# An antibody Fv against a Bacteroidales DUF721 protein

The target, a DUF721 domain-containing protein from a Bacteroidales bacterium: MSRHNIKSLGDAINEFIHEHKLEEKIYEVKIIDEWKKIMGHNVSILTQSITLKNGKLTITLKSSVLRNELQMSKQRVITIINSYLGQSVVKDIIFK

The starting antibody Fv: VH: EVKLEESGGGLVQPGGSMKLSCAASGFDFSIFQFDWVRQSPEKGLEWVAEIDRPFIPQAIHYAESVKGRFTVSRDDSKSSVYLQMNSLRAEDTGIYYCSGLGFKYWGQGTLVTVSA VL: QVVLTQSPGIMSASPGEKVTITCSASSSVSSIYWFQQKPGTSPKLWIYSTSNLASGVPARFRGSGSGTSYSLTISRMEAEDAATYYCQQDDGNTTTFGGGTKLEIK

The two are predicted to dock like this:
Amino acid sequence: MSRHNIKSLGDAINEFIHEHKLEEKIYEVKIIDEWKKIMGHNVSILTQSITLKNGKLTITLKSSVLRNELQMSKQRVITIINSYLGQSVVKDIIFK
Amino acid sequence: EVKLEESGGGLVQPGGSMKLSCAASGFDFSIFQFDWVRQSPEKGLEWVAEIDRPFIPQAIHYAESVKGRFTVSRDDSKSSVYLQMNSLRAEDTGIYYCSGLGFKYWGQGTLVTVSA
Amino acid sequence: QVVLTQSPGIMSASPGEKVTITCSASSSVSSIYWFQQKPGTSPKLWIYSTSNLASGVPARFRGSGSGTSYSLTISRMEAEDAATYYCQQDDGNTTTFGGGTKLEIK
């Protein structure tokens, strides 16, 4: 049995990476657009920026008090975001 | 499955008081922000109040029409949200909905009738 | 506080007609959300962030707009689309809904 009918491992990996980057950008935009609905008014007004890369969400905050509070509740924040999205997109969060 | 179920509605005289409850199940209650929204034939949907999660700095907000008369609260140990309504007026009549996570989830509503 | 004015208040459409419902804000808002409600049921999130269809919403629906002027469009009316539609915004500390548009099938 030949493996000629199966994509090379390199080709399959590259296609997966491209599709994952596109899907991740779509989810990044959705998280940004819906941030107030997801995390509420107080968090939204104190958030400077949000980026999503390789399942890691980086949230830059204007307040050290809020940053500390959210860091202590990181897993809950992950659950809130993924519950809103309906998929397990966010794997970890970095609060800056 | 997320479920929200309102209760406590009924008939009340103007100036009276009533407390609504919203029982929640199917999720970690502590991660949800909640809203009360009411509906009448005259005004349609009208936002009433919001209450945020306990681990986020306190954010309770009221519609101007109910401020000072209504109090929203939550008890995470009972997975419940409450709306205490005082000094009720005829214009408070309507179906009261509990809604969660930015209006993504809605209960079935409970009817409040304020009538002499 | 931002007042949302929907137009028309009531309308009828035949199957296959294009339907447009408008939502006008008293001051500029970031985005508008749309809810569908049928008699005896709770509102359902229908369109979020102005133009994105909620899960399960048919592709014949479209949301558009910016600033103070927003719309919900149905490219081809179907009987199951008969419902009341509400727009909503929540800029700042308050949330407001439009007065609703009752859409009936002819």

The site is largely helical. The light chain meets a charged stretch of the target that includes E34, K36 and K37, along with nearby H41. The heavy chain covers a more hydrophobic surface around target M39, V43, I80 and Y84.

All structures and binding effects here are model predictions, not experimental findings. Numbering is sequential along each chain. Each variant is built on and compared with the baseline, the best design up to that point.

## CDR-H2 and CDR-H3

The first variant is heavy-chain I56→V/Q58→A. I56 rests against target V43, and the Q58 backbone hydrogen-bonds to target N42. Predicted binding strength seems level with the baseline, which is retained. The pose shifts, V56 meets N42, and A58 keeps the backbone bond, which needs no glutamine side chain. Gains and losses elsewhere may cancel.

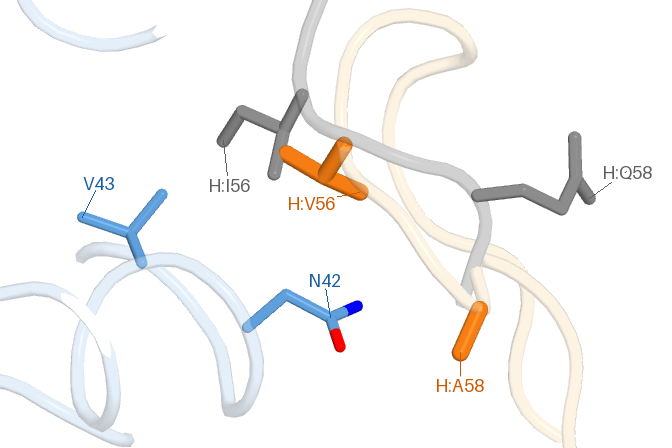
Heavy-chain I56→V/Q58→A near target N42 and V43, with the old binder laid onto the new pose, old side chains gray, new ones orange and target residues blue. In every panel, a dashed line is a polar contact in that particular model; the description keeps to bonds found in a majority of the models.

Heavy-chain F103→Y adds a hydroxyl to a ring that only grazes target K37. With it in place, the binder is predicted to match the baseline, and the edit is not kept. Tyrosine makes the same glancing contact, so its hydroxyl apparently adds little.

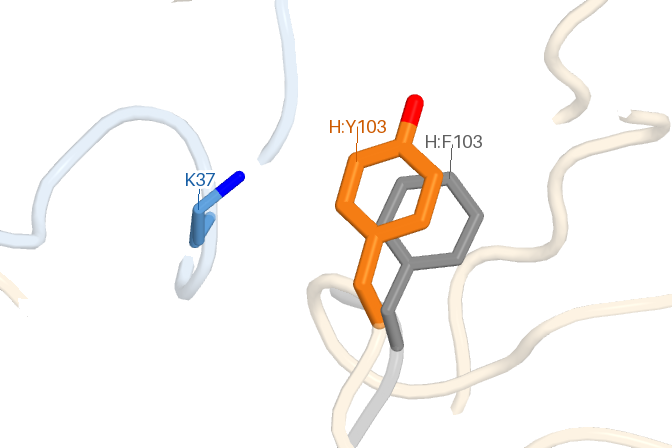
Heavy-chain F103→Y beside target K37.

Heavy-chain G102 also just brushes target K37. After G102→T, the binder is expected to hold the target more loosely than the baseline does, and the edit is dropped. No reliable pose emerges. The loop may need the small size or backbone freedom of glycine.

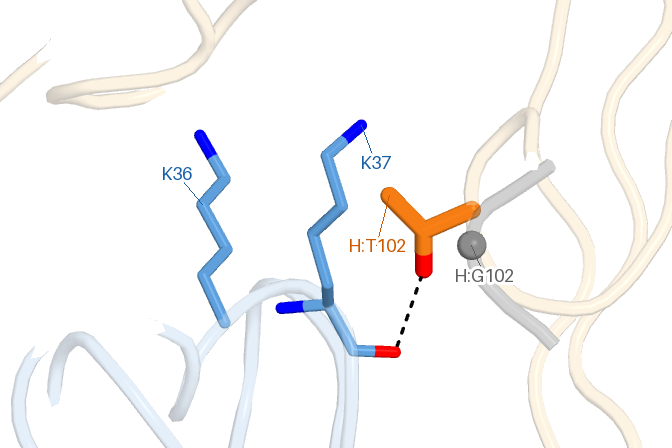
Heavy-chain G102→T near target K36 and K37.

Heavy-chain I56→L reshapes the side chain that lies against target V43. The predicted outcome is an improvement, and this variant becomes the baseline. L56 now contacts target M39. Leucine branches farther from the backbone than isoleucine or valine, which may suit this hydrophobic patch.

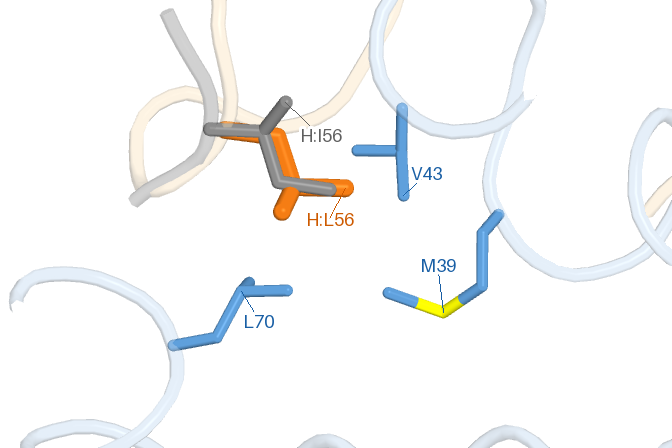
Heavy-chain I56→L among target M39, V43 and L70.

## The charged helix and the surfaces around it

Light-chain S49→D/G92→E replaces a serine hydrogen-bonded to target E34 and a glycine whose backbone bonds to target K36. The prediction is a far worse binder, and both edits are discarded. The pose is too uncertain to read. An aspartate beside E34 could be repelled, and position 92 may not accommodate a side chain, but the pair does not separate these effects.

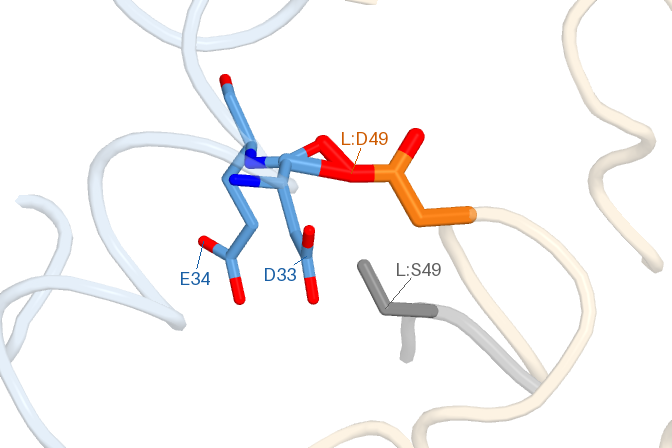
Light-chain S49→D near target D33 and E34.

In heavy-chain D28→Y/G102→A, the aspartate has no consistent target contact and the glycine skims target K37. The complex is likely far looser than with the baseline, which stands. Again there is no dependable pose. A second decline on replacing G102 fits a need for glycine, although Y28 may contribute.

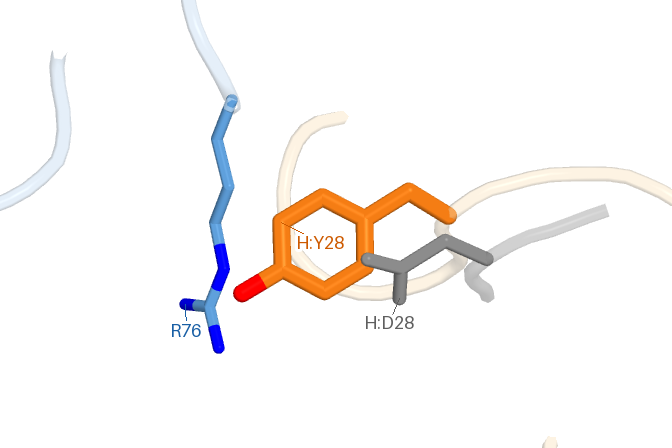
Heavy-chain D28→Y near target R76, with the variant laid onto the earlier design's pose.

The next variant combines heavy-chain P57→F with light-chain D90→S. P57 touches target N42 and L66, with a backbone bond to N42, while D90 forms a salt bridge with target K37 and a backbone bond to K36. Predicted binding strength is far higher than for the baseline, and both edits are carried forward. F57 lies against target L66 and E69. S90 keeps the K36 bond and hydrogen-bonds to K37. The broad ring may cover more surface while serine still satisfies the lysine, though neither edit can be credited alone.

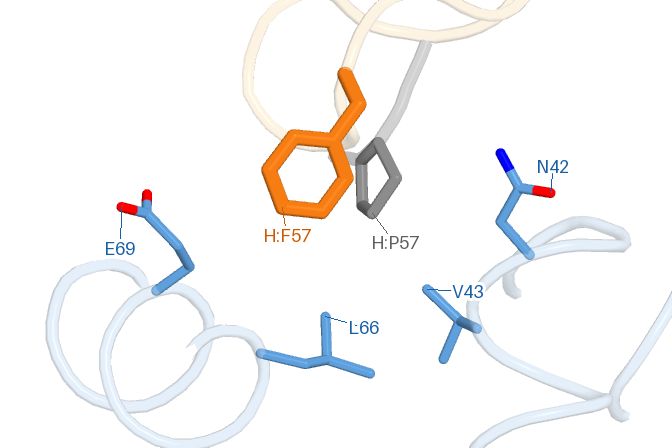
Heavy-chain P57→F among target N42, V43, L66 and E69.

Heavy-chain R53→Y is paired with light-chain G92→Q. R53 hydrogen-bonds to the backbone of target I38 and leans on I80, and the G92 backbone bonds to target K36 and H41. The modelled binder falls far short of the baseline, so neither edit is kept. Y53 preserves the arginine's contacts and adds target M39, while heavy-chain L56 moves from M39 to L70. Q92 keeps only the K36 bond. Either the displaced leucine or the lost H41 bond could matter.

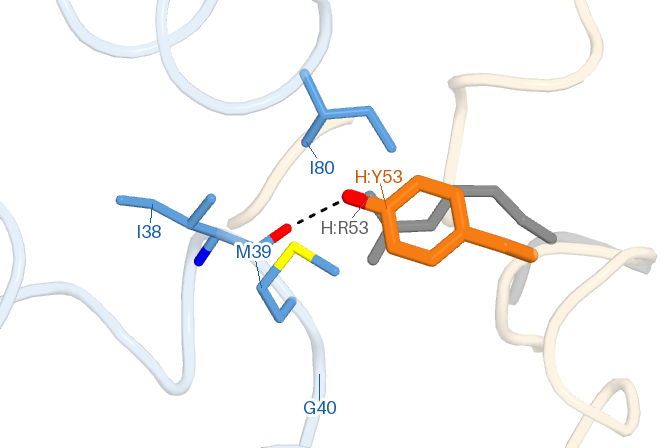
Heavy-chain R53→Y beside target I38, M39, G40 and I80.

Light-chain N93 makes only marginal contact with target H41 in the baseline. After N93→P, the binder is predicted to hold on more tightly, and this becomes the new baseline. Proline sits against H41. Its ring offers a compact nonpolar surface and may also steady CDR-L3.

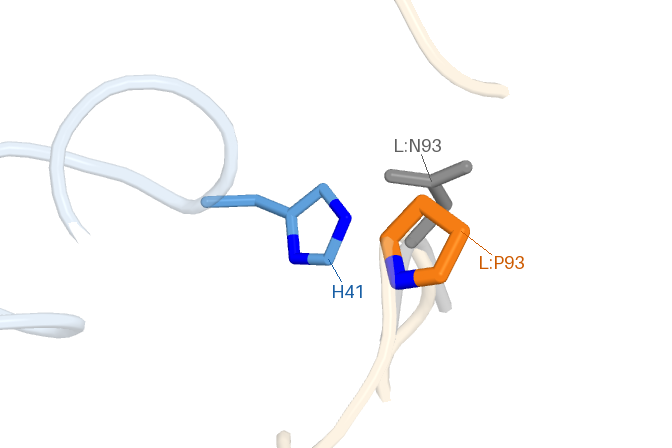
Light-chain N93→P beside target H41.

## The region around target I38 and H41

Heavy-chain R53→Y/L101→K alters the arginine contacting target I38 and I80 and a leucine resting on target S83 and Y84. The computed outcome is a steep decline, and the baseline is unchanged. K101 hydrogen-bonds to S83 and stays against Y84, while Y53 again adds M39. The pose shifts, with heavy-chain L56 leaving M39 and heavy-chain F55 leaving target S73 and R76. The new bonds apparently do not offset this rearrangement.

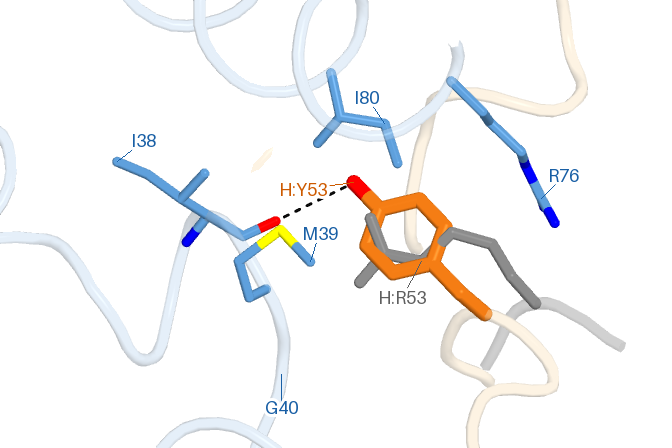
Heavy-chain R53→Y with target I38, M39, G40, R76 and I80.

Heavy-chain Q33→I/R53→Y combines the same arginine edit with one at a glutamine that has no regular target contact. The result is predicted to be a far worse binder and is set aside. I33 lightly touches target K37 through G40. Y53 once more reaches M39 as L56 leaves it, suggesting that the ring competes with the leucine for space.

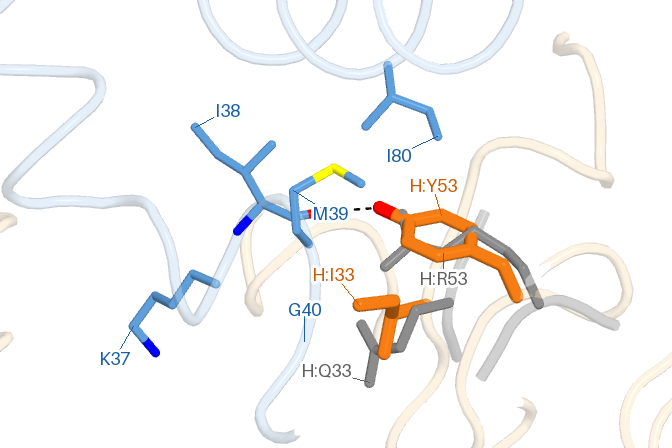
Heavy-chain Q33→I/R53→Y near target K37, I38, M39, G40 and I80.

Light-chain G92→W puts a large ring where the glycine backbone bonds to target K36. The complex is likely looser than with the baseline, so glycine stays. W92 contacts target H41, but the K36 bond disappears and light-chain P93 loses its own H41 contact. Together with the glutamate and glutamine variants, this suggests that position 92 is best left without a side chain.

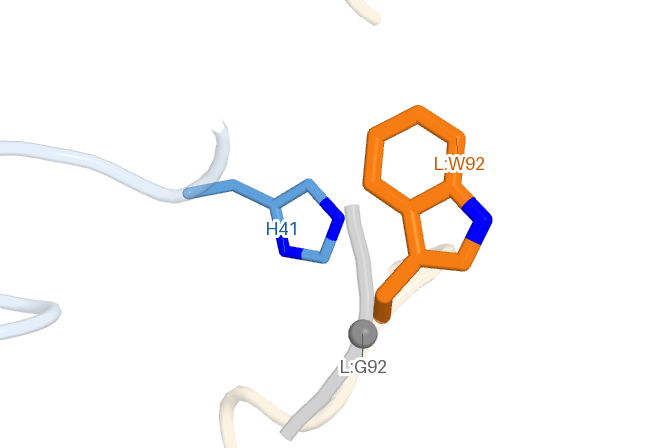
Light-chain G92→W beside target H41.

Heavy-chain F32→Y/R53→Y is joined by light-chain S31→L. Only R53 has steady target contacts, with I38 and I80. Predicted binding strength is far lower than for the baseline, and all three edits are dropped. Y32 grazes target S83, light-chain L31 meets target D33, and Y53 again takes up M39 as L56 leaves. R53→Y is never tested alone, but its presence in these repeated large declines makes it the likeliest cause.

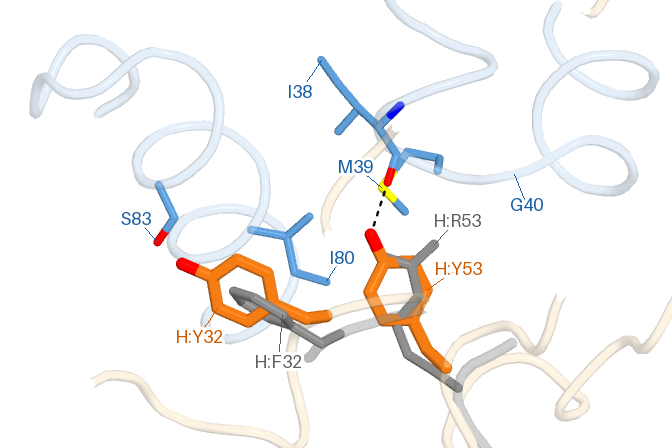
Heavy-chain F32→Y/R53→Y near target I38, M39, G40, I80 and S83.

## CDR-H1 and the other binding loops

Heavy-chain I31→W enlarges a side chain that lies against target R76, T79 and I80. With it in place, the binder is predicted to underperform the baseline by a wide margin, and isoleucine is retained. W31 reaches target L70, S73, R76 and V77, while heavy-chain F55 moves from S73, R76 and I80 to V43 and L66. Tryptophan seems to push phenylalanine out of a site it already fills well.

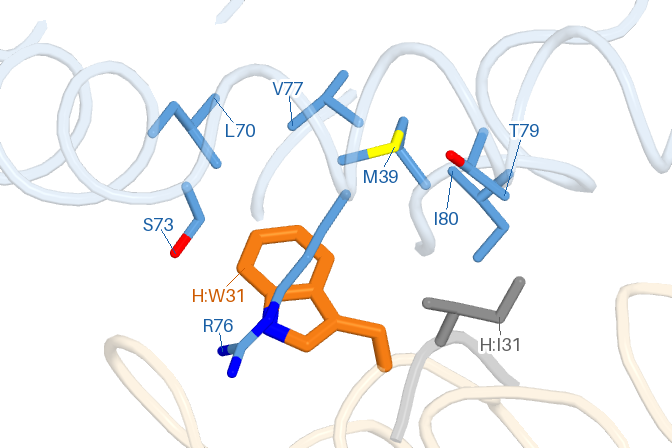
Heavy-chain I31→W among target M39, L70, S73, R76, V77, T79 and I80.

Heavy-chain I31→L/Q33→I/L101→K revisits three positions. I31 contacts target R76, T79 and I80, Q33 has no lasting partner, and L101 contacts target S83 and Y84. The binder is expected to hold on more tightly than the baseline does, and all three edits are adopted. L31 keeps T79 and I80, I33 skims the target from K36 to G40, and K101 bonds to the S83 backbone while lying against Y84. Heavy-chain F32 also gains S83 and Y84, and heavy-chain E50 forms a salt bridge with target K36. The benefit may be shared. I33 and K101 both appear here without Y53, which further implicates tyrosine in their earlier declines.

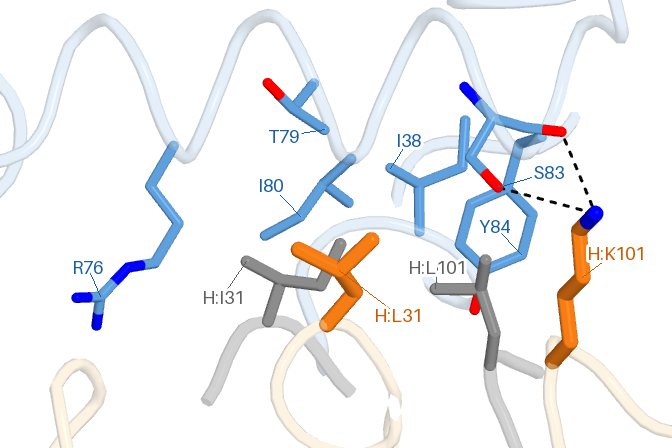
Heavy-chain I31→L/L101→K near target I38, R76, T79, I80, S83 and Y84.

Heavy-chain L56→E/F57→L is combined with light-chain S49→D. In this baseline, L56 touches target V43, F57 touches target E69, and S49 hydrogen-bonds to target D33. The predicted outcome is a sharp decline, and the edits are rejected. E56 makes a backbone bond to E69 but loses V43, L57 only brushes N42 and E69, and D49 sits close to the negative D33 and E34. The salt bridge from heavy-chain E50 to K36 also goes. Poorer packing and charge repulsion are both plausible causes.

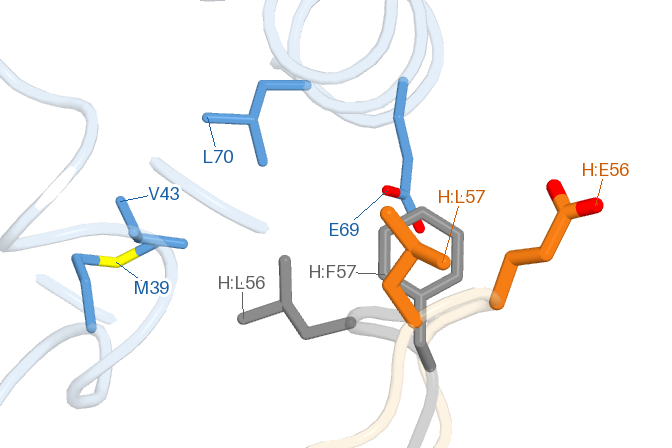
Heavy-chain L56→E/F57→L near target M39, V43, E69 and L70.

Heavy-chain K101→R exchanges the lysine that bonds to the target S83 backbone and rests on Y84. The prediction is essentially no change in binding, so lysine stays. Arginine keeps those contacts and adds a bond to the Y84 backbone. Either long, positive side chain seems able to serve these carbonyls.

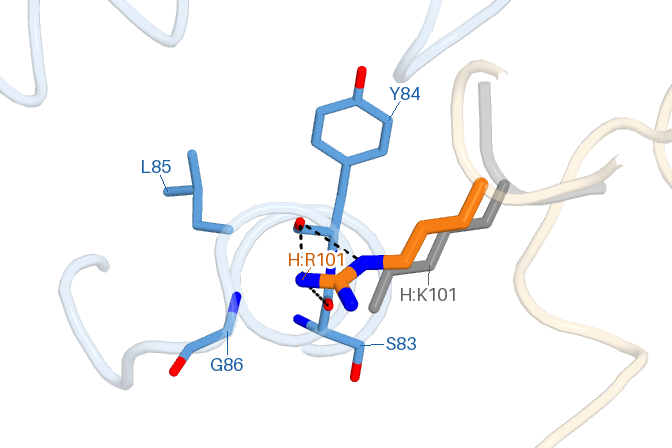
Heavy-chain K101→R beside target S83, Y84, L85 and G86.

Heavy-chain I33→V shortens a side chain in light contact with target K36, K37, M39 and G40. The complex is likely looser than with the baseline, and isoleucine remains. V33 has no steady target contact, heavy-chain E50 loses its salt bridge to K36, and heavy-chain R53 leaves target I80. The extra carbon of isoleucine may help position these neighbors.

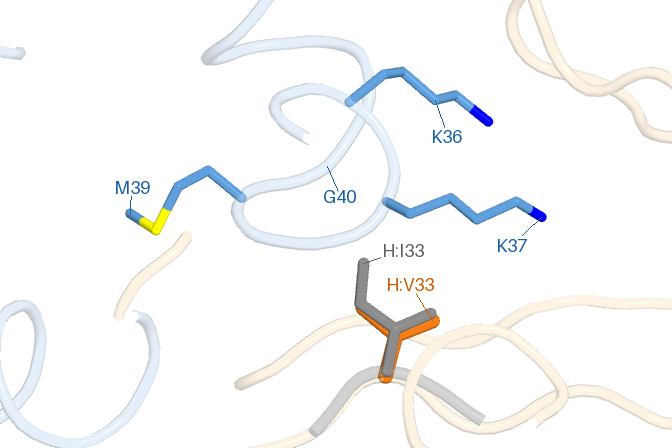
Heavy-chain I33→V near target K36, K37, M39 and G40.

## The complete interface

The best design carries heavy-chain I31→L/Q33→I/I56→L/P57→F/L101→K and light-chain D90→S/N93→P. It is predicted to bind far better than the starting Fv, and its modelled interface is well defined.

Its sequence: VH: EVKLEESGGGLVQPGGSMKLSCAASGFDFSLFIFDWVRQSPEKGLEWVAEIDRPFLFQAIHYAESVKGRFTVSRDDSKSSVYLQMNSLRAEDTGIYYCSGKGFKYWGQGTLVTVSA VL: QVVLTQSPGIMSASPGEKVTITCSASSSVSSIYWFQQKPGTSPKLWIYSTSNLASGVPARFRGSGSGTSYSLTISRMEAEDAATYYCQQSDGPTTTFGGGTKLEIK

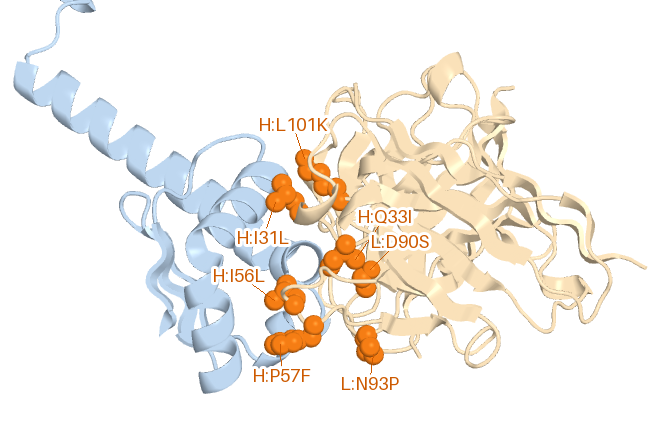
The final complex, with the target pale blue, the binder pale orange and side chains that differ from the start as orange spheres.

## What the target wants

On the hydrophobic side, the predictions favor well-fitted nonpolar residues: heavy-chain L31 against target T79 and I80, F55 against S73, R76, V77 and I80, L56 near V43 and M39, and F57 against E69. Heavy-chain position 33 does better with isoleucine than valine despite its slight contact. Exposed target backbone suits long hydrogen-bond donors, with heavy-chain R53 at I38 and lysine or arginine at heavy-chain 101 by S83 and Y84.

On the charged side, the predictions favor heavy-chain E50 opposite target K36 and neutral polar light-chain residues, with S49 at D33, Y33 at E34, and Q88 and S90 at K37. Light-chain P93 supplies a compact surface for target H41.

They argue against replacing heavy-chain G102 or light-chain G92, and against tryptophan at heavy-chain 31. Tyrosine at heavy-chain 53 and acidic residues at heavy-chain 56 or light-chain 49 also look unfavorable, though these appear only alongside other edits. A new contact seems to help little when it displaces a neighbor that already fits.